# A helical minibinder against a DUF7716 protein

A tryptophan lies on one strand of the target, a DUF7716 domain-containing protein from Flavobacteriaceae, in a site rich in aspartates and glutamates. Facing it is a 63-residue minibinder. Every structure and outcome here comes from modelling, and none has been checked by experiment.

Target sequence: MKKFEKFEEVYNYRKSLSNTGWLYIKYDDFQDLENAEYYTFEKGEITPDDMIETDDDVVPRVLYEIDKTITGLVENHIFQAIYENMEETGKDFTLEEKIEALYHYVEEDTFMY

Starting binder: MEEFLSFSEILQAIFDELIDEILEEVRKNASPGERKEVKQILKILRKRFYRLSLYLEKLEEKQ

The predicted pose of the binder on its target:
């Protein structure tokens, strides 16, 4: 399990994220993605039996045991694609603009760039 | 040695394309309330598909 203490840490790690995994956060951390704690897993680290499934969510058991409010934010490959798209513009973006792009995707299910 | 996409990687790509097509149709034709409902349904499907992809990877390793 990888844990990141803030957005900038997971942003800097983005190219090393497992392509098939998810990023997870505490539900209340959505109000402040800059300072949120992010969780993810390496490829092969979890199995289907490690997942807790409810009517409304699917979360790794180890995360549920840490905090029952932890939920999937986005797939790792979507997180990577957000910032690949921004890099392809050739523009320099601030940390705040990068966070806004993440908010946009989570809320709209489309890329801002 | 040539690198090939696994069956689970192929299915993930197909699933992502289907999700994008559904979201585009919903964006064009649905009310704001209908869009919200479909997005919620699709988010749980994406999470459940991940669990399915883990199972497929496990089966592929047994080959």
């Amino acid at each position: 399990m990888k844990k990141f203490e803030k957005f900038e840490e997971v942003y800097n790690y983005r190219k090393s994220l497992s392509n098939t995994g998810w990023l997870y956060i505490k539900y209340d951390d959505f109000q402040d993605l800059e300072n949120a704690e992010y969780y993810t897993f390496e490829k092969g680290e979890i199995t289907p039996d490690d997942m807790i499934e409810t009517d409304d969510d699917v979360v790794p058991r180890v995360l549920y045991e840490i905090d029952k409010t932890i939920t999937g934010l986005v797939e790792n490959h979507i997180f990577q694609a957000i910032y690949e798209n921004m890099e392809e513009t050739g523009k320099d973006f601030t940390l705040e603009e990068k966070i806004e792009a993440l908010y946009h995707y989570v809320e709209e299910d489309t890329f801002m760039y | 040695m040539e690198e090939f996409l696994s069956f689970s990687e192929i299915l993930q790509a197909i699933f992502d394309e289907l999700i994008d097509e559904i979201l585009e149709e919903v964006r064009k034709n649905a009310s704001p309330g209908e869009r919200k409902e479909v997005k919620q349904i699709l988010k749980i499907l994406r999470k459940r598909f991940y669990r399915l992809s883990l199972y497929l990877e496990k089966l592929e390793e047994k080959q």

That tryptophan is the target's Trp22. In each trial, a script mutates the incumbent, the best binder so far, and the variant is compared with it.

## The first helix and the ends of the second

In trial 1, the binder's Asp16, on its first helix, only grazes the target's His77. If we introduce p.Asp16Trp, should we expect the binder to improve?

Yes, an improvement is predicted, and the variant becomes the incumbent. The tryptophan lies against the target's Glu75, His77 and Ile78 and hydrogen-bonds to His77. Its broad ring probably covers surface that aspartate cannot reach, and the change also removes a negative charge facing an acidic target.

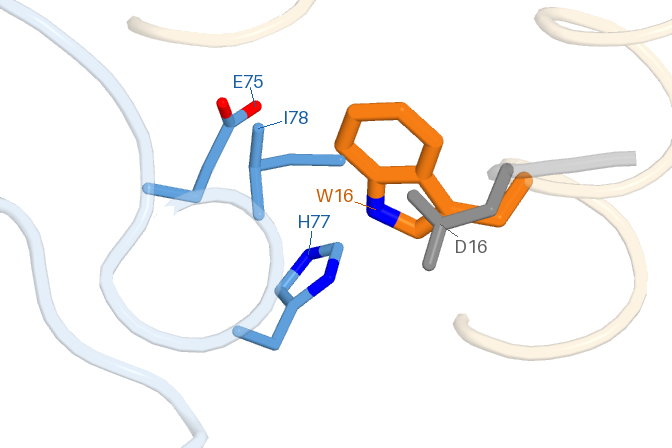
The binder's p.Asp16Trp beside the target's Glu75, His77 and Ile78, with the old side chain gray, the new one orange and target residues blue. Throughout, dashed lines are the polar contacts of just the one model drawn; the discussion ignores those that don't recur across predictions.

Trial 2 combines p.Lys39Arg and p.Tyr55Ala on the second helix. Lys39 hydrogen-bonds to the backbone of the target's Glu107 and touches its Asp109, while Tyr55 rests on its Pro48. True or false: this variant is predicted to bind less tightly than the incumbent.

False; predicted binding is roughly equal, and the incumbent stays. Arg39 keeps the hydrogen bond and adds contact with the target's Glu108 and a salt bridge to Asp109, while Ala55 hardly reaches Pro48. Either both changes matter little or they cancel.

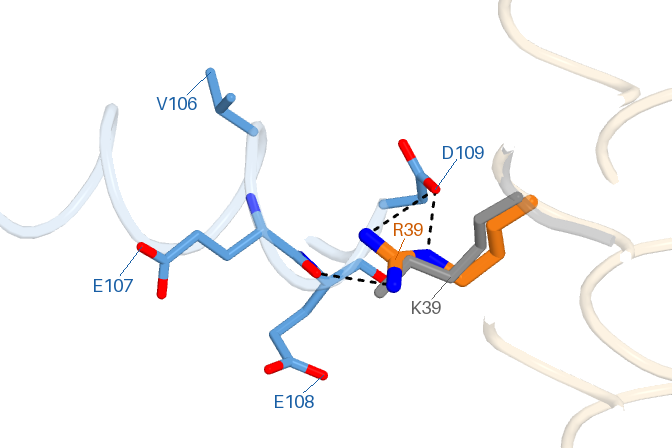
The binder's p.Lys39Arg near the target's Val106, Glu107, Glu108 and Asp109.

## Around the target's Trp22

Trial 3 makes p.Arg46Lys. The binder's Arg46 lies against the target's Trp22 and Glu75 and forms salt bridges with Glu75 and Asp109. Does the mutation favour binding or disfavour it?

The model says it disfavours binding, so it is dropped. Lysine still touches Trp22 but loses the salt bridges. Positive charge alone seems insufficient: arginine's longer reach and broad guanidinium group probably let it engage both acids at once.

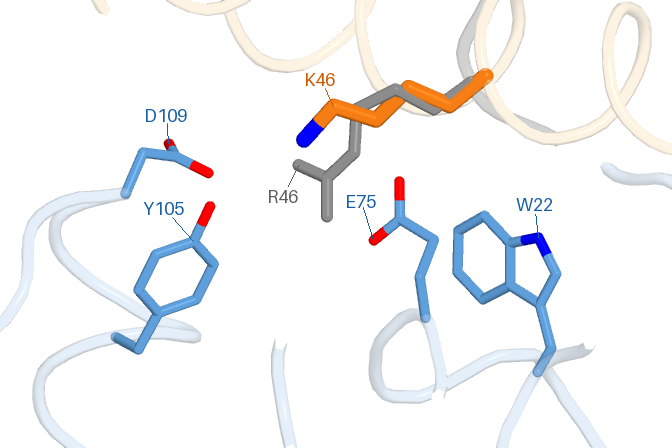
The binder's p.Arg46Lys with the target's Trp22, Glu75, Tyr105 and Asp109.

Trial 4 pairs p.Arg46Phe with p.Arg48Ser. Arg46 holds the contacts just described, and the binder's Arg48 makes a salt bridge to the target's Glu53 and a hydrogen bond to its Thr54 backbone. Would the binder bind better or worse?

Far worse, by prediction, and the pair is discarded. The model cannot place this variant reliably, so there are no new contacts to interpret. Removing both arginines from an acidic interface is a plausible cause, but their shares cannot be separated.

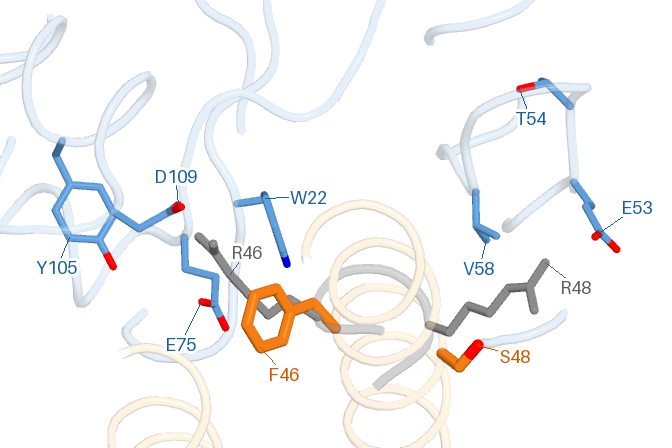
The binder's p.Arg46Phe and p.Arg48Ser with the target's Trp22, Glu53, Thr54, Glu75 and Asp109.

Trial 5 makes p.Arg46Glu, at the same salt-bridging position, and p.Tyr50Phe. The binder's Tyr50 nestles against the target's Thr20, Gly21, Trp22, Ile46 and Met51. Do we lose affinity?

Yes, predicted affinity falls steeply, and the incumbent stands. Phe50 keeps all of tyrosine's packing. Glu46 still touches Trp22, but the salt bridges are gone and its negative charge sits close to the target's Glu75. Repulsion in place of attraction is the likelier culprit, though the mutations come together.

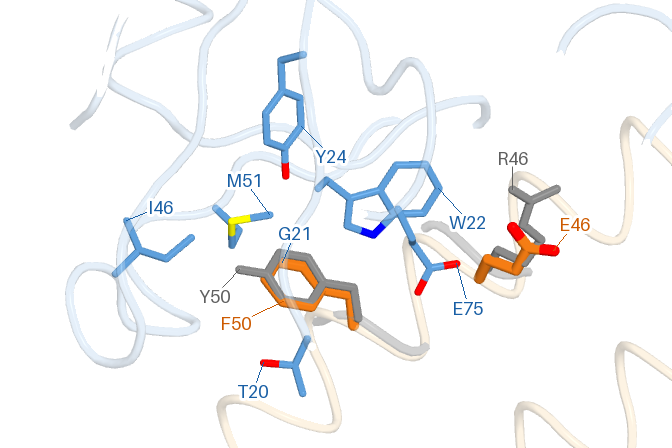
The binder's p.Tyr50Phe and p.Arg46Glu with the target's Thr20, Gly21, Trp22, Ile46, Met51 and Glu75.

Trial 6 joins p.Lys39Arg to p.Arg46Met, changing the lysine beside the target's Glu107 and Asp109 and the arginine bridging Glu75 and Asp109. Is the variant predicted to strengthen or weaken binding?

It is predicted to weaken binding greatly and is set aside. No trustworthy bound arrangement emerges. Since Arg39 appears tolerated in trial 2, suspicion falls on methionine, which is long and flexible but cannot form salt bridges.

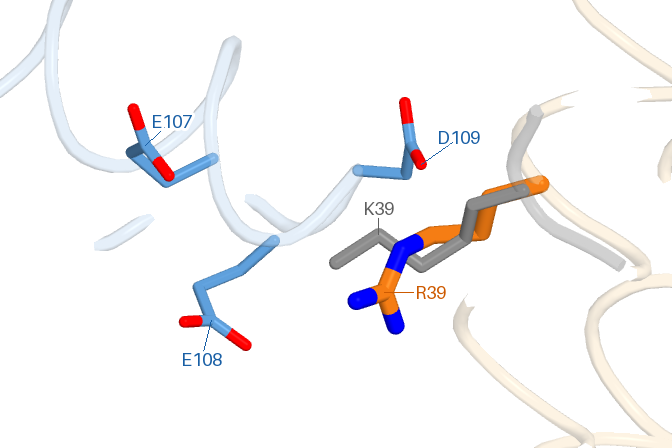
The binder's p.Lys39Arg beside the target's Glu107, Glu108 and Asp109.

In trial 7, the binder's Lys47 runs along the target's Trp22, Val58 and Gly72, ending in a salt bridge to Asp57 and a hydrogen bond to Thr71. Should we expect p.Lys47Ile to improve the binder?

No, a decline is expected, and lysine stays. Isoleucine retains the packing on Trp22 and Val58 but none of the polar bonds. The binder's Arg46 also loses its bridge to the target's Asp109, and new hydrogen bonds elsewhere apparently fail to compensate. The position seems to need both a greasy stem and a charged tip.

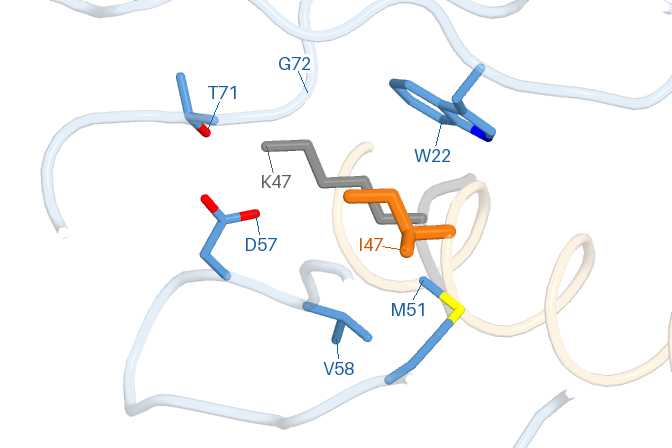
The binder's p.Lys47Ile with the target's Trp22, Asp57, Val58, Thr71 and Gly72.

Trial 8 combines p.Lys39Arg with p.Tyr50Phe, altering the lysine near the target's Asp109 and the ring against its Trp22, Ile46 and Met51. True or false: the variant is expected to bind less tightly.

False; computed binding is about the same, and neither mutation is kept. Arg39 again bridges to Asp109, and Phe50 matches tyrosine's packing. The hydroxyl looks dispensable, which strengthens the case against Glu46 in trial 5.

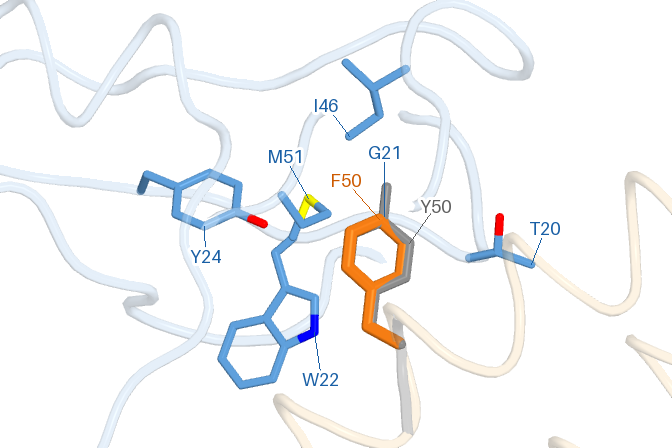
The binder's p.Tyr50Phe with the target's Thr20, Gly21, Trp22, Ile46 and Met51.

Trial 9 makes p.Tyr50His at that same ring, along with p.Lys58Arg, where the binder's lysine just brushes the target's Pro48. Does the pair favour binding or disfavour it?

Neither, the prediction suggests, so the incumbent remains. The smaller, more polar His50 packs only against Trp22, while Arg58 settles on Pro48 and forms a salt bridge with the target's Asp49. This and other added contacts may offset the lost packing, so histidine alone is not shown to be harmless.

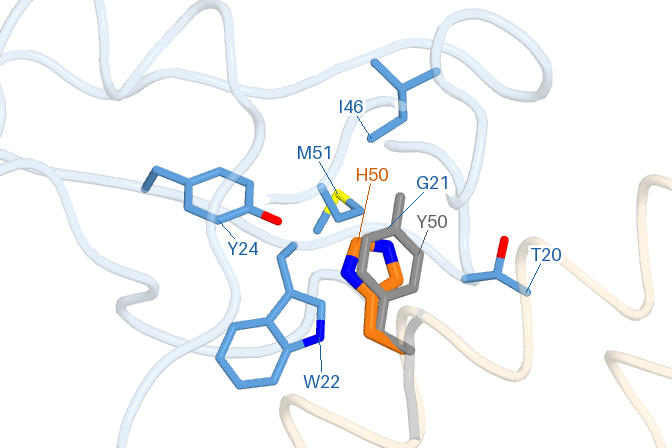
The binder's p.Tyr50His with the target's Thr20, Gly21, Trp22, Ile46 and Met51.

## The target's Asp109, Pro48 and their neighbours

Trial 10 makes p.Leu23Pro in the first helix, where the binder's leucine leans on the target's Asp109. Would the binder bind better or worse?

Worse, according to the model, and leucine stays. Proline still touches Asp109, although the binder's Lys39 no longer does. The contacts explain little; proline, lacking a backbone NH, probably disturbs the helix.

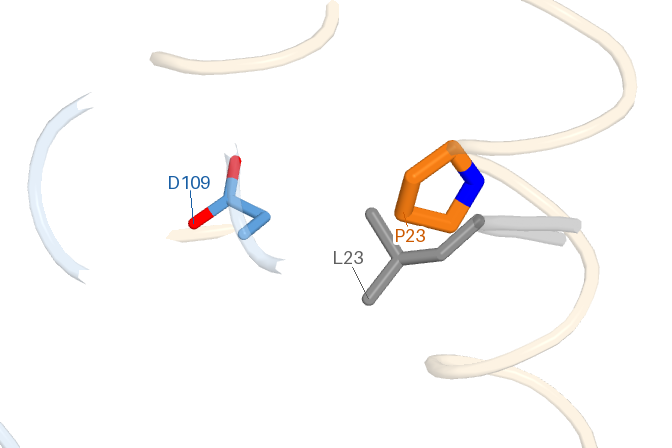
The binder's p.Leu23Pro beside the target's Asp109.

Trial 11 pairs p.Lys39Arg, next to the target's Glu107 and Asp109, with p.Arg51Lys. The binder's Arg51 lies on the target's Pro48 and Met51, hydrogen-bonds to the Pro48 backbone and forms a salt bridge with Glu53. Do we lose affinity?

No, predicted affinity holds about level, and the incumbent is unchanged. Arg39 bridges to Asp109 as before. Lys51 keeps the packing and salt bridge but loses the hydrogen bond, suggesting that this bond contributes little.

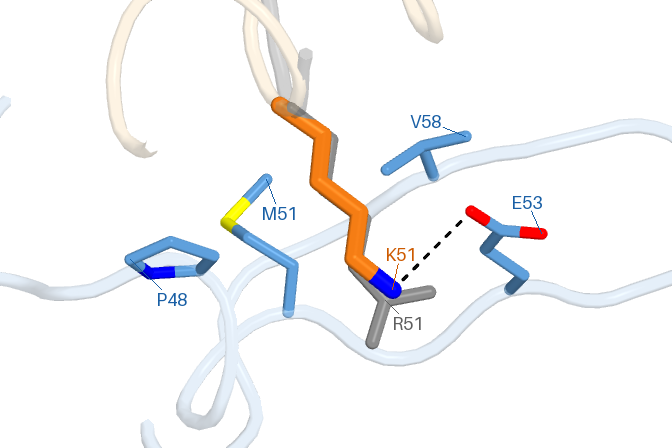
The binder's p.Arg51Lys with the target's Pro48, Met51, Glu53 and Val58.

Trial 12 makes p.Tyr55Val, replacing the binder's ring that rests on the target's Pro48. Is this predicted to strengthen or weaken binding?

Neither; predicted binding barely moves, and valine is not adopted. It still touches Pro48, so a large aromatic side chain seems unnecessary here.

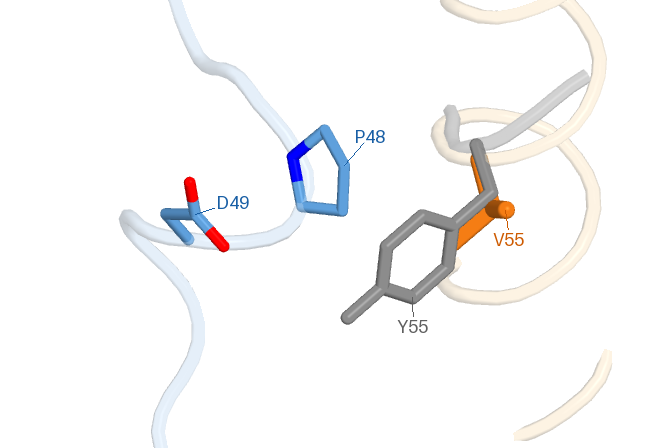
The binder's p.Tyr55Val near the target's Pro48 and Asp49.

Trial 13 makes p.Tyr55Arg at that Pro48 contact, plus p.Lys47Val, replacing the lysine that crosses the target's Trp22 to reach Asp57 and Thr71. Should we expect an improvement?

No, the model expects a decline, and both are dropped. Arg55 still rests on Pro48. Val47 touches the target's Trp22 and Val58 but forfeits the salt bridge and hydrogen bond. The resemblance to trial 7 points to position 47, without clearing Arg55.

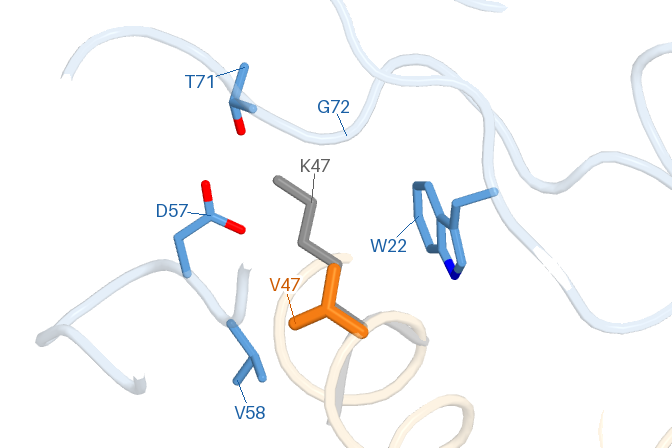
The binder's p.Lys47Val with the target's Trp22, Asp57, Val58, Thr71 and Gly72.

Trial 14 combines p.Ser53Ile and p.Tyr55Ala. The binder's Ser53 has no lasting target contact, and Tyr55 lies on the target's Pro48. True or false: this variant is predicted to bind less tightly.

False; it is predicted to bind more tightly and becomes the incumbent, with both mutations. Ile53 packs against the target's Thr20, which the binder's Tyr50 leaves, and Ala55 scarcely touches Pro48. The binder's Gln12 gains contacts with the target's Thr20 and His77 and a hydrogen bond to its Asn19 backbone. Better packing around Thr20 is a reasonable explanation, though isoleucine is never tried alone.

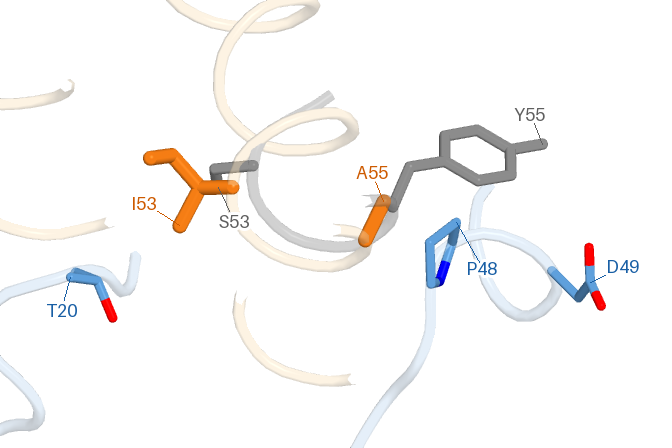
The binder's p.Tyr55Ala and p.Ser53Ile with the target's Thr20, Pro48 and Asp49.

Trial 15 makes p.Lys39Arg by itself. In this incumbent, Lys39 hydrogen-bonds to the backbone of the target's Glu108 and has a salt bridge with Asp109. Does the mutation favour binding or disfavour it?

Neither, by prediction, so lysine stays. Arginine keeps the salt bridge and shifts the hydrogen bond to the target's Glu107. Either long, positive side chain seems to serve.

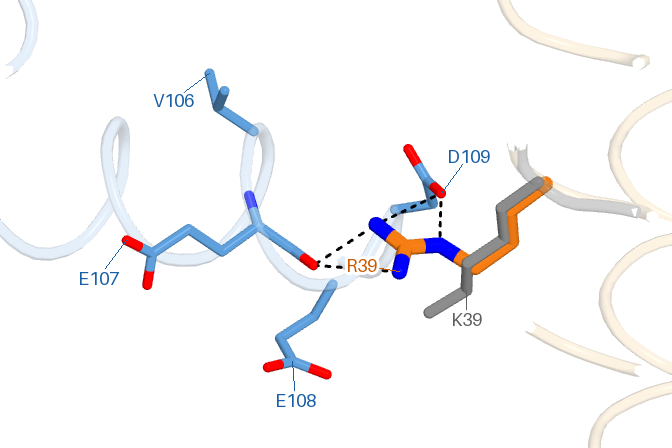
The binder's p.Lys39Arg with the target's Val106, Glu107, Glu108 and Asp109.

Trial 16 makes p.Ser8Ala and p.Arg51Ile. The binder's Ser8 has no persistent target contact. Arg51 touches the target's Met51, forms a salt bridge with Glu53 and hydrogen-bonds to the Pro48 backbone. Would the binder bind better or worse?

Better, the model predicts, and both mutations are kept. Ile51 gives up the polar bonds but packs against the target's Pro48, Met51, Glu53 and Val58, a largely nonpolar patch that may suit it better than a charged residue. Ala8 also makes no steady contact but could stabilise the first helix, so the credit cannot be assigned.

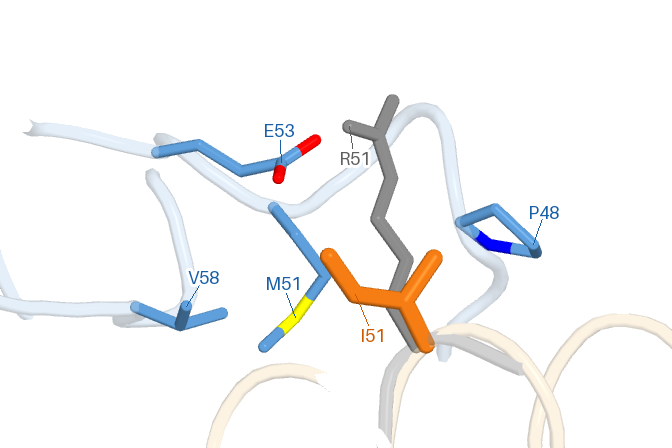
The binder's p.Arg51Ile with the target's Pro48, Met51, Glu53 and Val58.

## What this target wants

The best design overall carries p.Ser8Ala, p.Asp16Trp, p.Arg51Ile, p.Ser53Ile and p.Tyr55Ala. It is predicted to bind far better than the starting binder, with a confidently modelled interface.

Final binder: MEEFLSFAEILQAIFWELIDEILEEVRKNASPGERKEVKQILKILRKRFYILILALEKLEEKQ

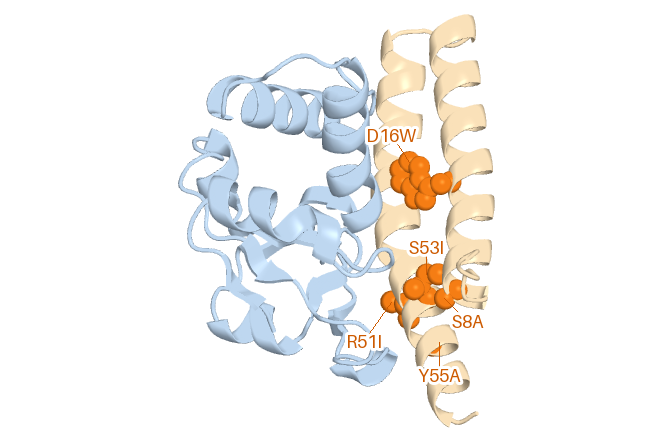
The whole final complex, with the target pale blue, the binder pale orange and side chains that differ from the start as orange spheres.

The predictions favour long, positive side chains that cross the target's Trp22 to reach its acids: arginine at binder position 46, for Glu75 and Asp109, and lysine at 47, for Asp57. Position 39 accepts lysine or arginine. The binder's Arg48 keeps its bridge to the target's Glu53, but is never tested alone.

Around these charges, the predictions favour nonpolar packing. Binder position 16 suits tryptophan, against the target's His77 and Ile78, and position 50 takes tyrosine or phenylalanine. Isoleucines at 51 and 53, facing the target's Met51 and Thr20 respectively, each belong to a favoured pair of mutations. The binder's unmutated Leu54 also lies against the target's Ile46, Pro48 and Met51, while position 55 can be small.

The predictions argue against any tested replacement for the binder's Arg46, even lysine, against short branched residues at 47, and against proline at 23 in the first helix.